The target is Hcp, a component of the type VI protein secretion system of Gammaproteobacteria. The site is a stretch of beta strands with their neighboring loops and the end of a helix, offering a mix of hydrophobic side chains, serines, exposed backbone and a few charges.

Target sequence: MILVKFDKEIKGTSTVKGHEGWIEFNSYSLSIARHIQVQGADRDVGQAYMSELVLDKGADKTSPEFFIQSLVGKAFDKATIVVMHAAGAGKSSQKLLTIELVKPIVSSFSTCCAANCRPEEHISLNFVKINYKYNHFDGDIEKGSVEKSYDLIAKE

Starting design, a 78-residue minibinder: SRRLRRDSEEFLRDLFREQGEYFSEEIQRDFRELFEQYYDDGDFDELYVQFMFRLRRVLPEEYRPEYQLRLLEILRNN

Folding the sequences together gives this model.
């Protein structure tokens, strides 16, 4: 389960305890790679490329807002993506991963639909800073967490 | 700053030359107008995200990383 909140709030439909009104997505993707230098420079240790964060979901009550935001291009203060491990009946869901994006913009909104199907939507976010947090669990018990952040402009 | 303007104007000139088939004169003007707003303001976070927003609508995905990295280098050095 993937839940997302924007700090300039876009109200979703989540009923998950502690994440009420968050937006449910089906998947996310993010990739990081280094640019390969062929020039005679001694080294290029800081040339990592980070993709935009891509999300997909079925159409819901938030779809018109993402449509207009992709046209306007206004930056939000923050977006928070939570990946939850589904708990059994009567148990709380566990946060496995939390991604925070600073100054995200809805850079694209794509939608398609076959007749008699729910529309599918793909959303891309650009940003200037990312925080990446992973939680360790042993059954229902959180054993600890680790997190790292990176500012694209400050390169730290 | 004067260095930021110089570096950014050179960057835009190179972008428009190297990727000319994607940049009509109208699109080139829009990018120049975007940068003009920030030469004296110094809000580099906003300049970066607004540039990438516009770049995505013009330039195919395979070419974007090069220009993302070049802009980041300019902003880091100013």

All the structures and binding outcomes here are computed, and none has been measured.

The starting binder meets Hcp mainly through two helices. Helix 3 runs from target K103 and V128, across I105, toward S107 and E52, while helix 4 reaches target Y49, L152 and I153. Each variant is one swap made on the running best and compared with it.

F53W leaves computed binding about where it was. Binder F53, on helix 3, rests against target S70, G73, I105 and S107. Tryptophan keeps G73 and I105, trades the serines for L71 and V72, and hydrogen bonds to the backbone of V106. The larger ring seems to fit, but with no net advantage, so phenylalanine stays.

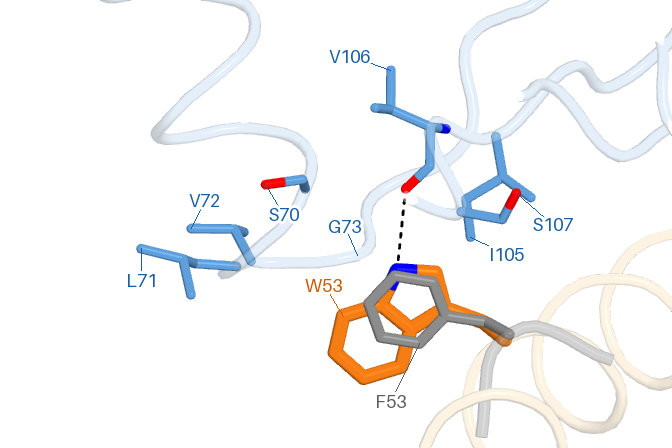
F53W, with the old side chain in gray, the new one in orange, and target residues including S70, G73, I105 and V106 in blue. These views use one predicted model apiece and draw its polar contacts as dashes; the text counts only contacts that most of the models share.

Y48K is a large predicted loss. The helix 3 tyrosine lies against target V128 and L152, and with lysine there the model finds no reliable placement for the binder. The likely cost is replacing a ring that covers hydrophobic side chains with a flexible, charged group. The swap is dropped.

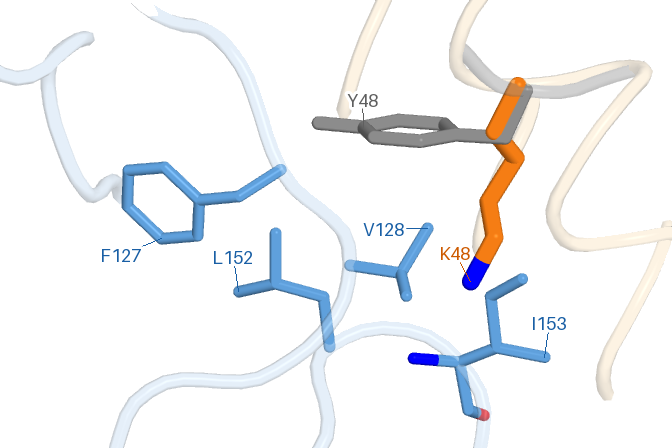
Y48K laid onto the earlier design's pose, beside target F127, V128, L152 and I153.

With R57K, the prediction hardly moves. Arginine at this helix 3 position donates a hydrogen bond to the backbone of target S70, and lysine makes the same bond. Either donor appears to serve, and the starting design remains the running best.

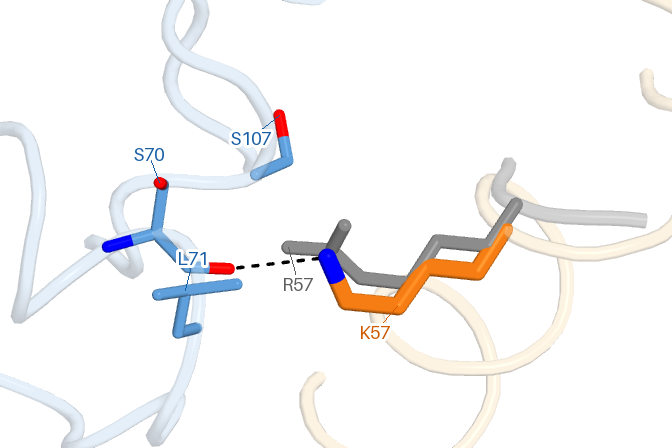
R57K with target S70, L71 and S107.

D45Y makes computed binding go down. Binder D45, early in helix 3, sits against target K103 and V128, whereas the tyrosine variant has no dependable pose from which to read contacts. A small acid plausibly suits this lysine-bearing edge better than a bulky neutral ring, and D45 is retained.

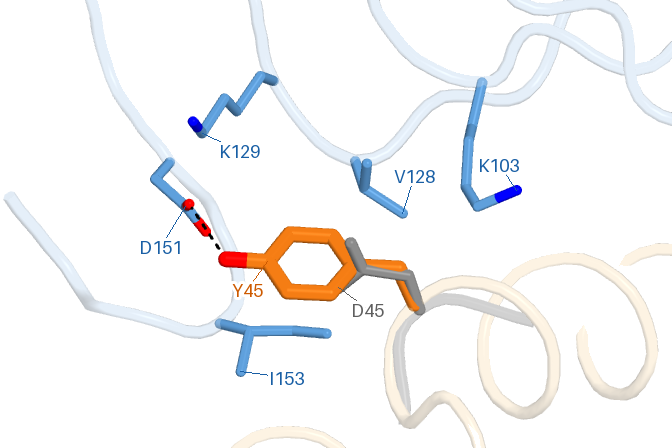
D45Y near target K103, V128 and K129.

F53Y is computed to be favorable. The ring still lies on target G73, I105 and S107, and the residue now hydrogen bonds to the backbone at S70, L71 and G73. Elsewhere, binder R76 gains a hydrogen bond to target Q47. Tryptophan also found a backbone partner without benefit, so the gain probably comes from placing a hydroxyl at this particular helix end while preserving the ring's fit. This variant becomes the running best.

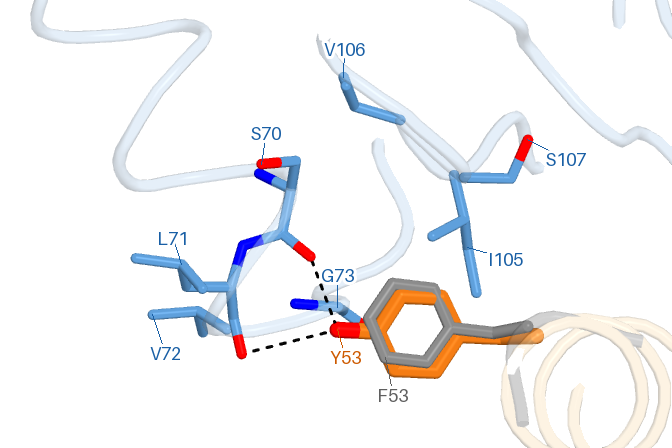
F53Y among target S70, L71, G73, I105 and S107.

E66G makes no real difference to predicted binding. Neither glutamate nor glycine at this helix 4 position keeps up a contact with the target. Glycine generally destabilizes helices, but no penalty is apparent here. The swap is not carried forward.

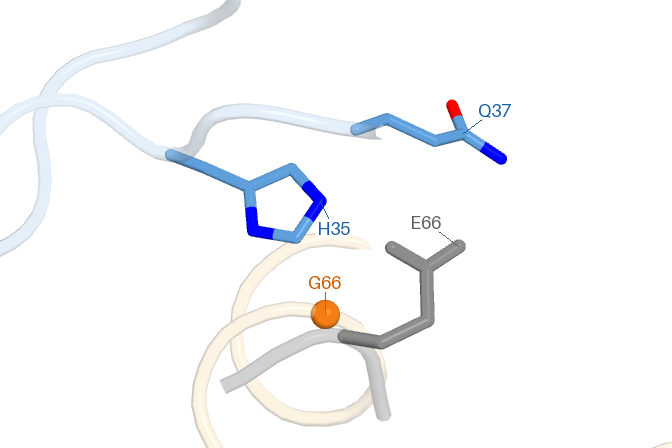
E66G with target H35 and Q37.

E46W is expected to be a far weaker binder. Glutamate on helix 3 forms a salt bridge with target K103, and the tryptophan variant cannot be placed with confidence. Losing the charge pair and having to accommodate a large ring may both contribute, though this swap cannot separate them. E46 stays.

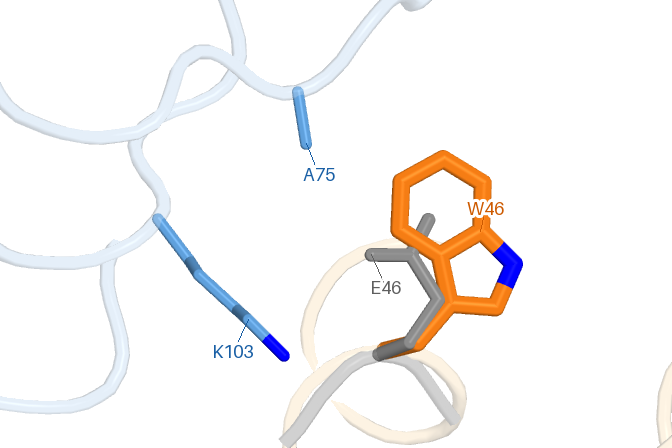
E46W beside target A75 and K103.

Q50F is less likely to bind, by the model. The helix 3 glutamine hydrogen bonds to the backbone of target G73. Phenylalanine leans on target A75 and I105 instead, and its side chain has no way to make that bond. The added hydrophobic contact apparently does not repay the lost polar one, so the swap is set aside.

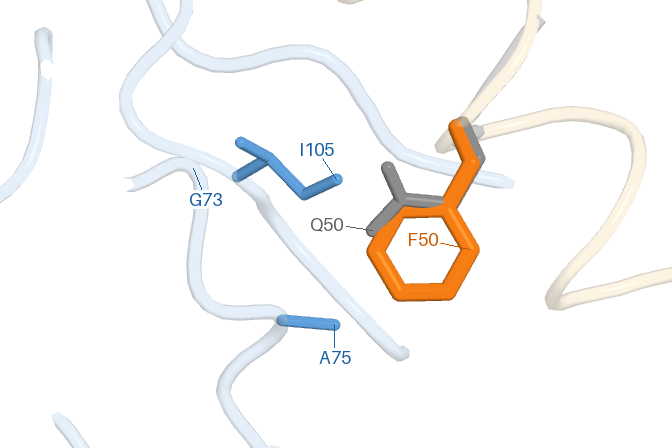
Q50F with target G73, A75 and I105.

Y48F comes out about even in computed binding. Phenylalanine covers target V128 and L152 as tyrosine does, although binder R56 loses a hydrogen bond to the backbone of target S107. Taken with Y48K, this suggests that the ring is what matters at position 48 and the hydroxyl is dispensable. The running best keeps tyrosine.

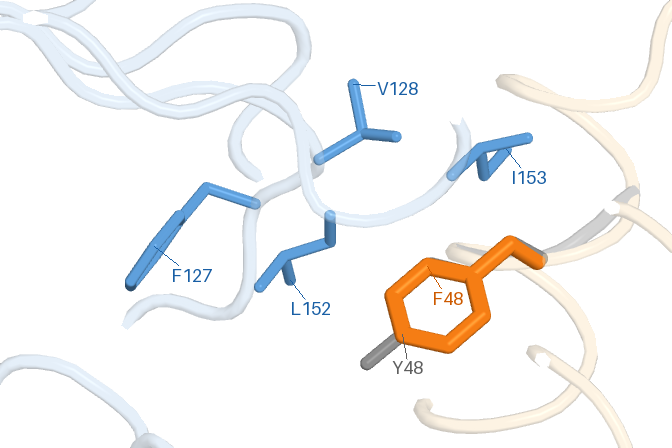
Y48F beside target F127, V128, L152 and I153.

R56K brings a predicted gain. In the running best, this helix 3 arginine forms a salt bridge with target E52, lies against E52, S107 and S108, and hydrogen bonds to S108 and the backbone of S107. Lysine keeps the salt bridge and bonds to both serines, with close packing only at S107. Its compact charged tip may fit this polar cluster better than the broad guanidinium does. K56 is carried forward.

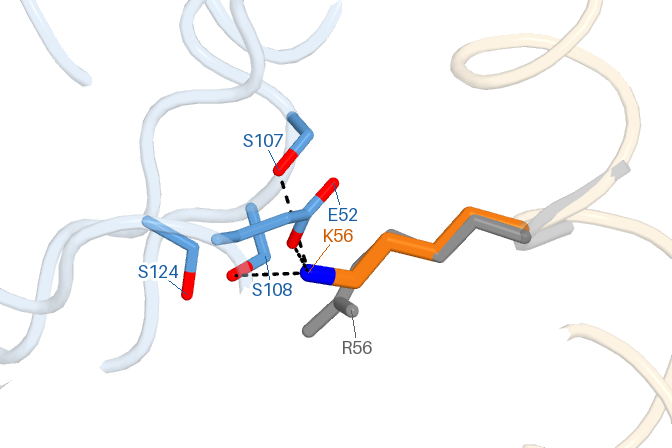
R56K among target E52, S107, S108 and S124.

E46Q is computed to be unfavorable. The salt bridge to target K103 disappears, and glutamine only grazes A75 and K103. Binder Q50 picks up contact with target I105, which evidently does not compensate. Because glutamine is nearly the size of glutamate, the result points to the charge itself, and bulk may explain the heavier loss with tryptophan. The glutamate is kept.

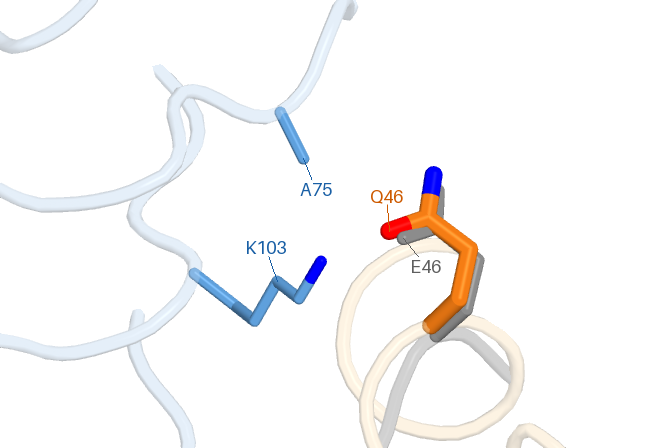
E46Q beside target A75 and K103.

With L69Q, computed binding goes up. Leucine on helix 4 rests against target Q47, while glutamine makes only glancing contact with Q47 and A48. Over on helix 3, binder V49 gains contact with target V128. A polar side chain may be more comfortable at this rim, but the local contacts do not really explain the result. This is the new running best.

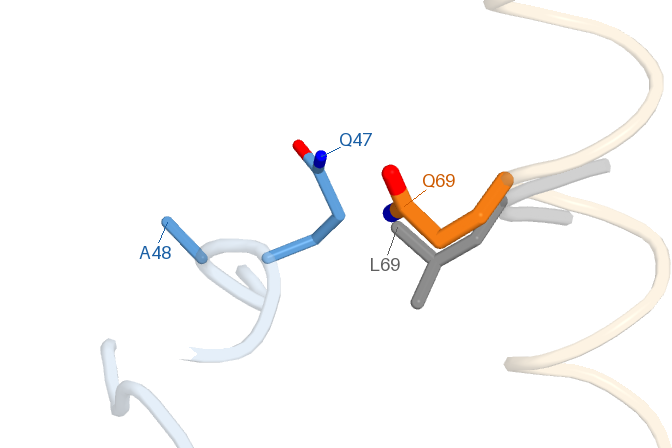
L69Q with target Q47 and A48.

I74V is neutral in the prediction. This helix 4 position has no persistent contact with Hcp as either isoleucine or valine, so shortening it by a carbon takes nothing obvious from the interface. Isoleucine remains.

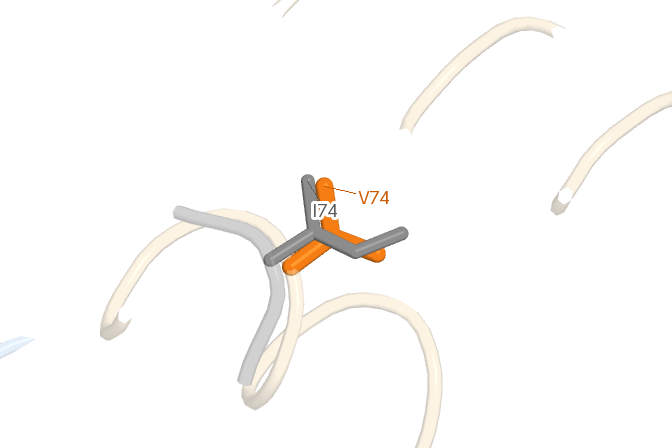
I74V, with no target residue near enough to draw.

For L71F, predicted binding is essentially unchanged. Binder L71 is also on helix 4, and neither it nor the phenylalanine engages the target consistently. The extra hydrophobic surface seems to have no partner on Hcp, and the swap is not adopted.

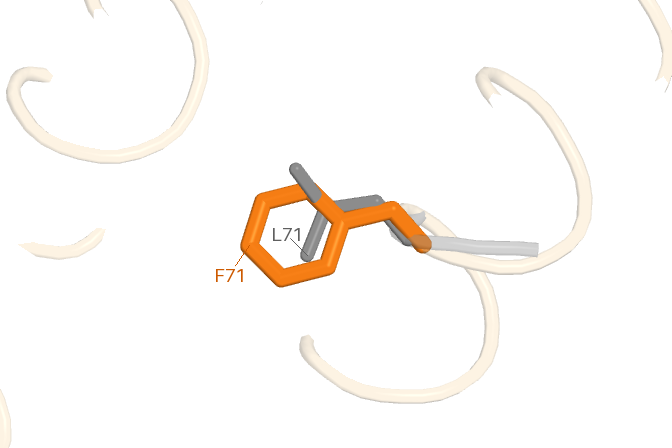
L71F on the binder, with no target residue close enough to show.

K56M sends computed binding sharply down. Lysine pairs with target E52, hydrogen bonds to S107 and S108, and lies against S107. Methionine has a similar reach but no charge or donor group, and the variant yields no trustworthy pose. Since arginine and lysine both support the complex, a positive, hydrogen-bonding tip looks like the requirement. K56 stays.

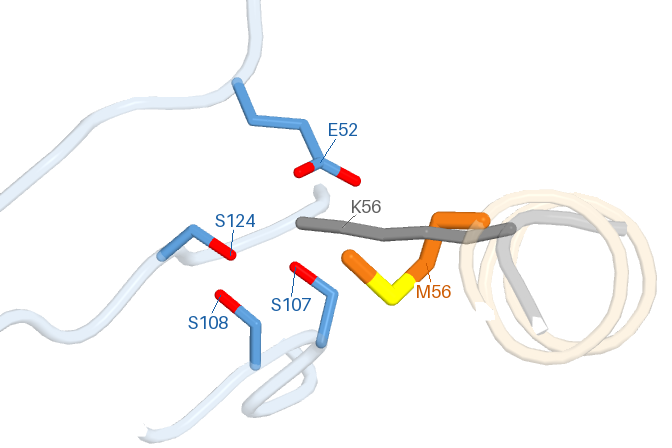
K56M among target E52, S107, S108 and S124.

R57K, now on a background carrying Y53, K56 and Q69, gives neither a predicted gain nor a loss. This time lysine only brushes target S70, where arginine hydrogen bonds to the backbone. The outcome is the same whether or not lysine keeps that bond, which suggests it contributes little. Arginine is left in place.

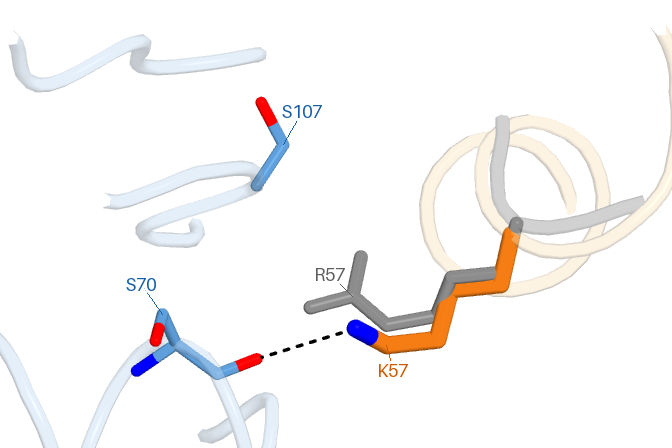
R57K with target S70 and S107.

Q50F on this same background is expected to be a weaker binder. Glutamine here both bonds to the backbone of target G73 and touches I105. Phenylalanine contacts A75 and I105 but gives up the bond, and binder V49 loses its contact with target V128. The missing hydrogen bond is common to both Q50F variants, making it a likely cause. Q50 is retained.

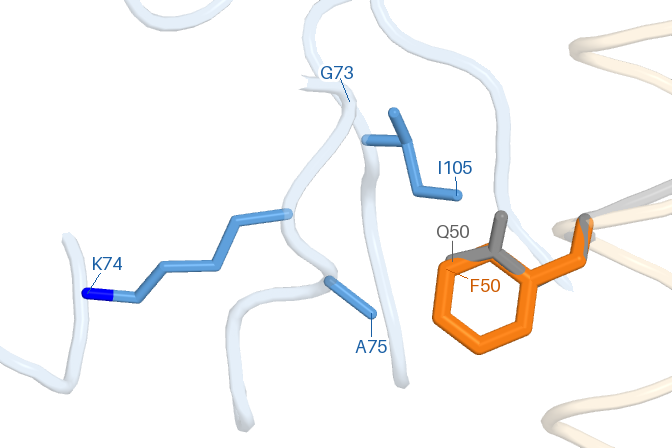
Q50F with target G73, K74, A75 and I105.

F44K is more likely to bind, by the model. At the start of helix 3, both side chains only skim target I153, so direct contact does not account for the gain. The changes lie elsewhere: binder E46 settles against target K103, binder R76 is no longer close to the like charge of target K155, and binder K56 loses its packing against target S107. A small shift that improves the charge interactions is one possible reading. The swap is kept.

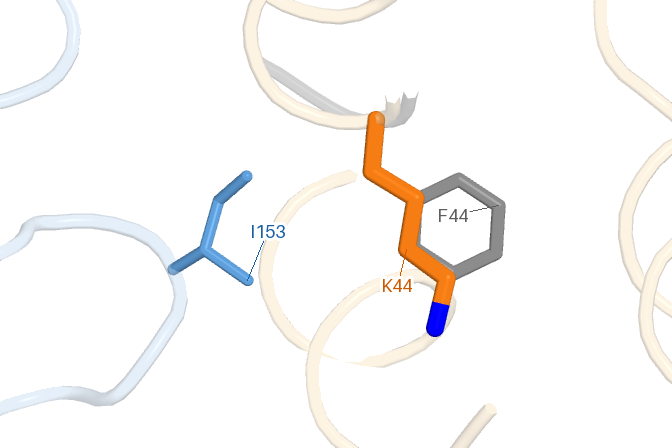
F44K beside target I153.

The best design overall is F44K/F53Y/R56K/L69Q. It is computed to be a far better binder than the start, and its interface is predicted with confidence.

Final sequence: SRRLRRDSEEFLRDLFREQGEYFSEEIQRDFRELFEQYYDDGDKDELYVQFMYRLKRVLPEEYRPEYQQRLLEILRNN

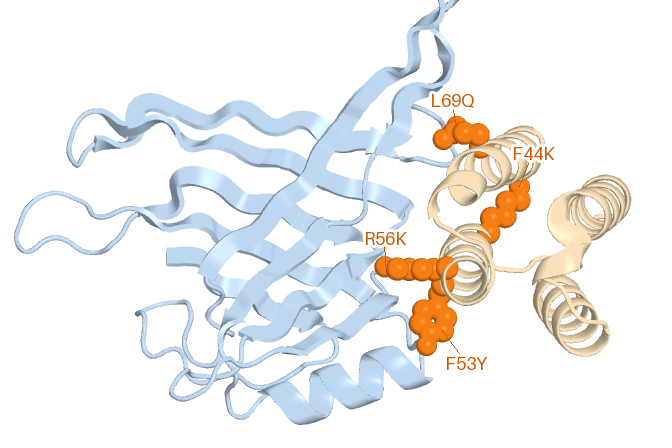
The whole final complex, with the target in pale blue, the binder in pale orange, and the side chains that differ from the start as orange spheres.

What the predictions favor against this Hcp site is a helix with a hydrophobic middle and matched charges at both ends. At one end, binder D43, D45 and E46 form an acidic cluster facing target K103 and K129. At the other, binder position 56 needs a positive side chain for target E52 and S107, with lysine preferred over arginine. Between them, the model favors an aromatic ring at 48 over target V128 and L152, glutamine at 50 for the backbone of target G73, and tyrosine at 53, which both covers target I105 and bonds to the backbone around S70 to G73.

Binder V49 sits at the center of this face, and L72, L75 and R76 on helix 4 gather around target I153, though no swap tests those positions. At the rim, the predictions prefer lysine at 44 and glutamine at 69 to the original hydrophobic residues, while the swaps at 57, 66, 71 and 74 make little difference. The changes to avoid, by the model, are removing the charge at 45, 46 or 56, putting a charge in place of the ring at 48, and trading the hydrogen bond at 50 for hydrophobic bulk.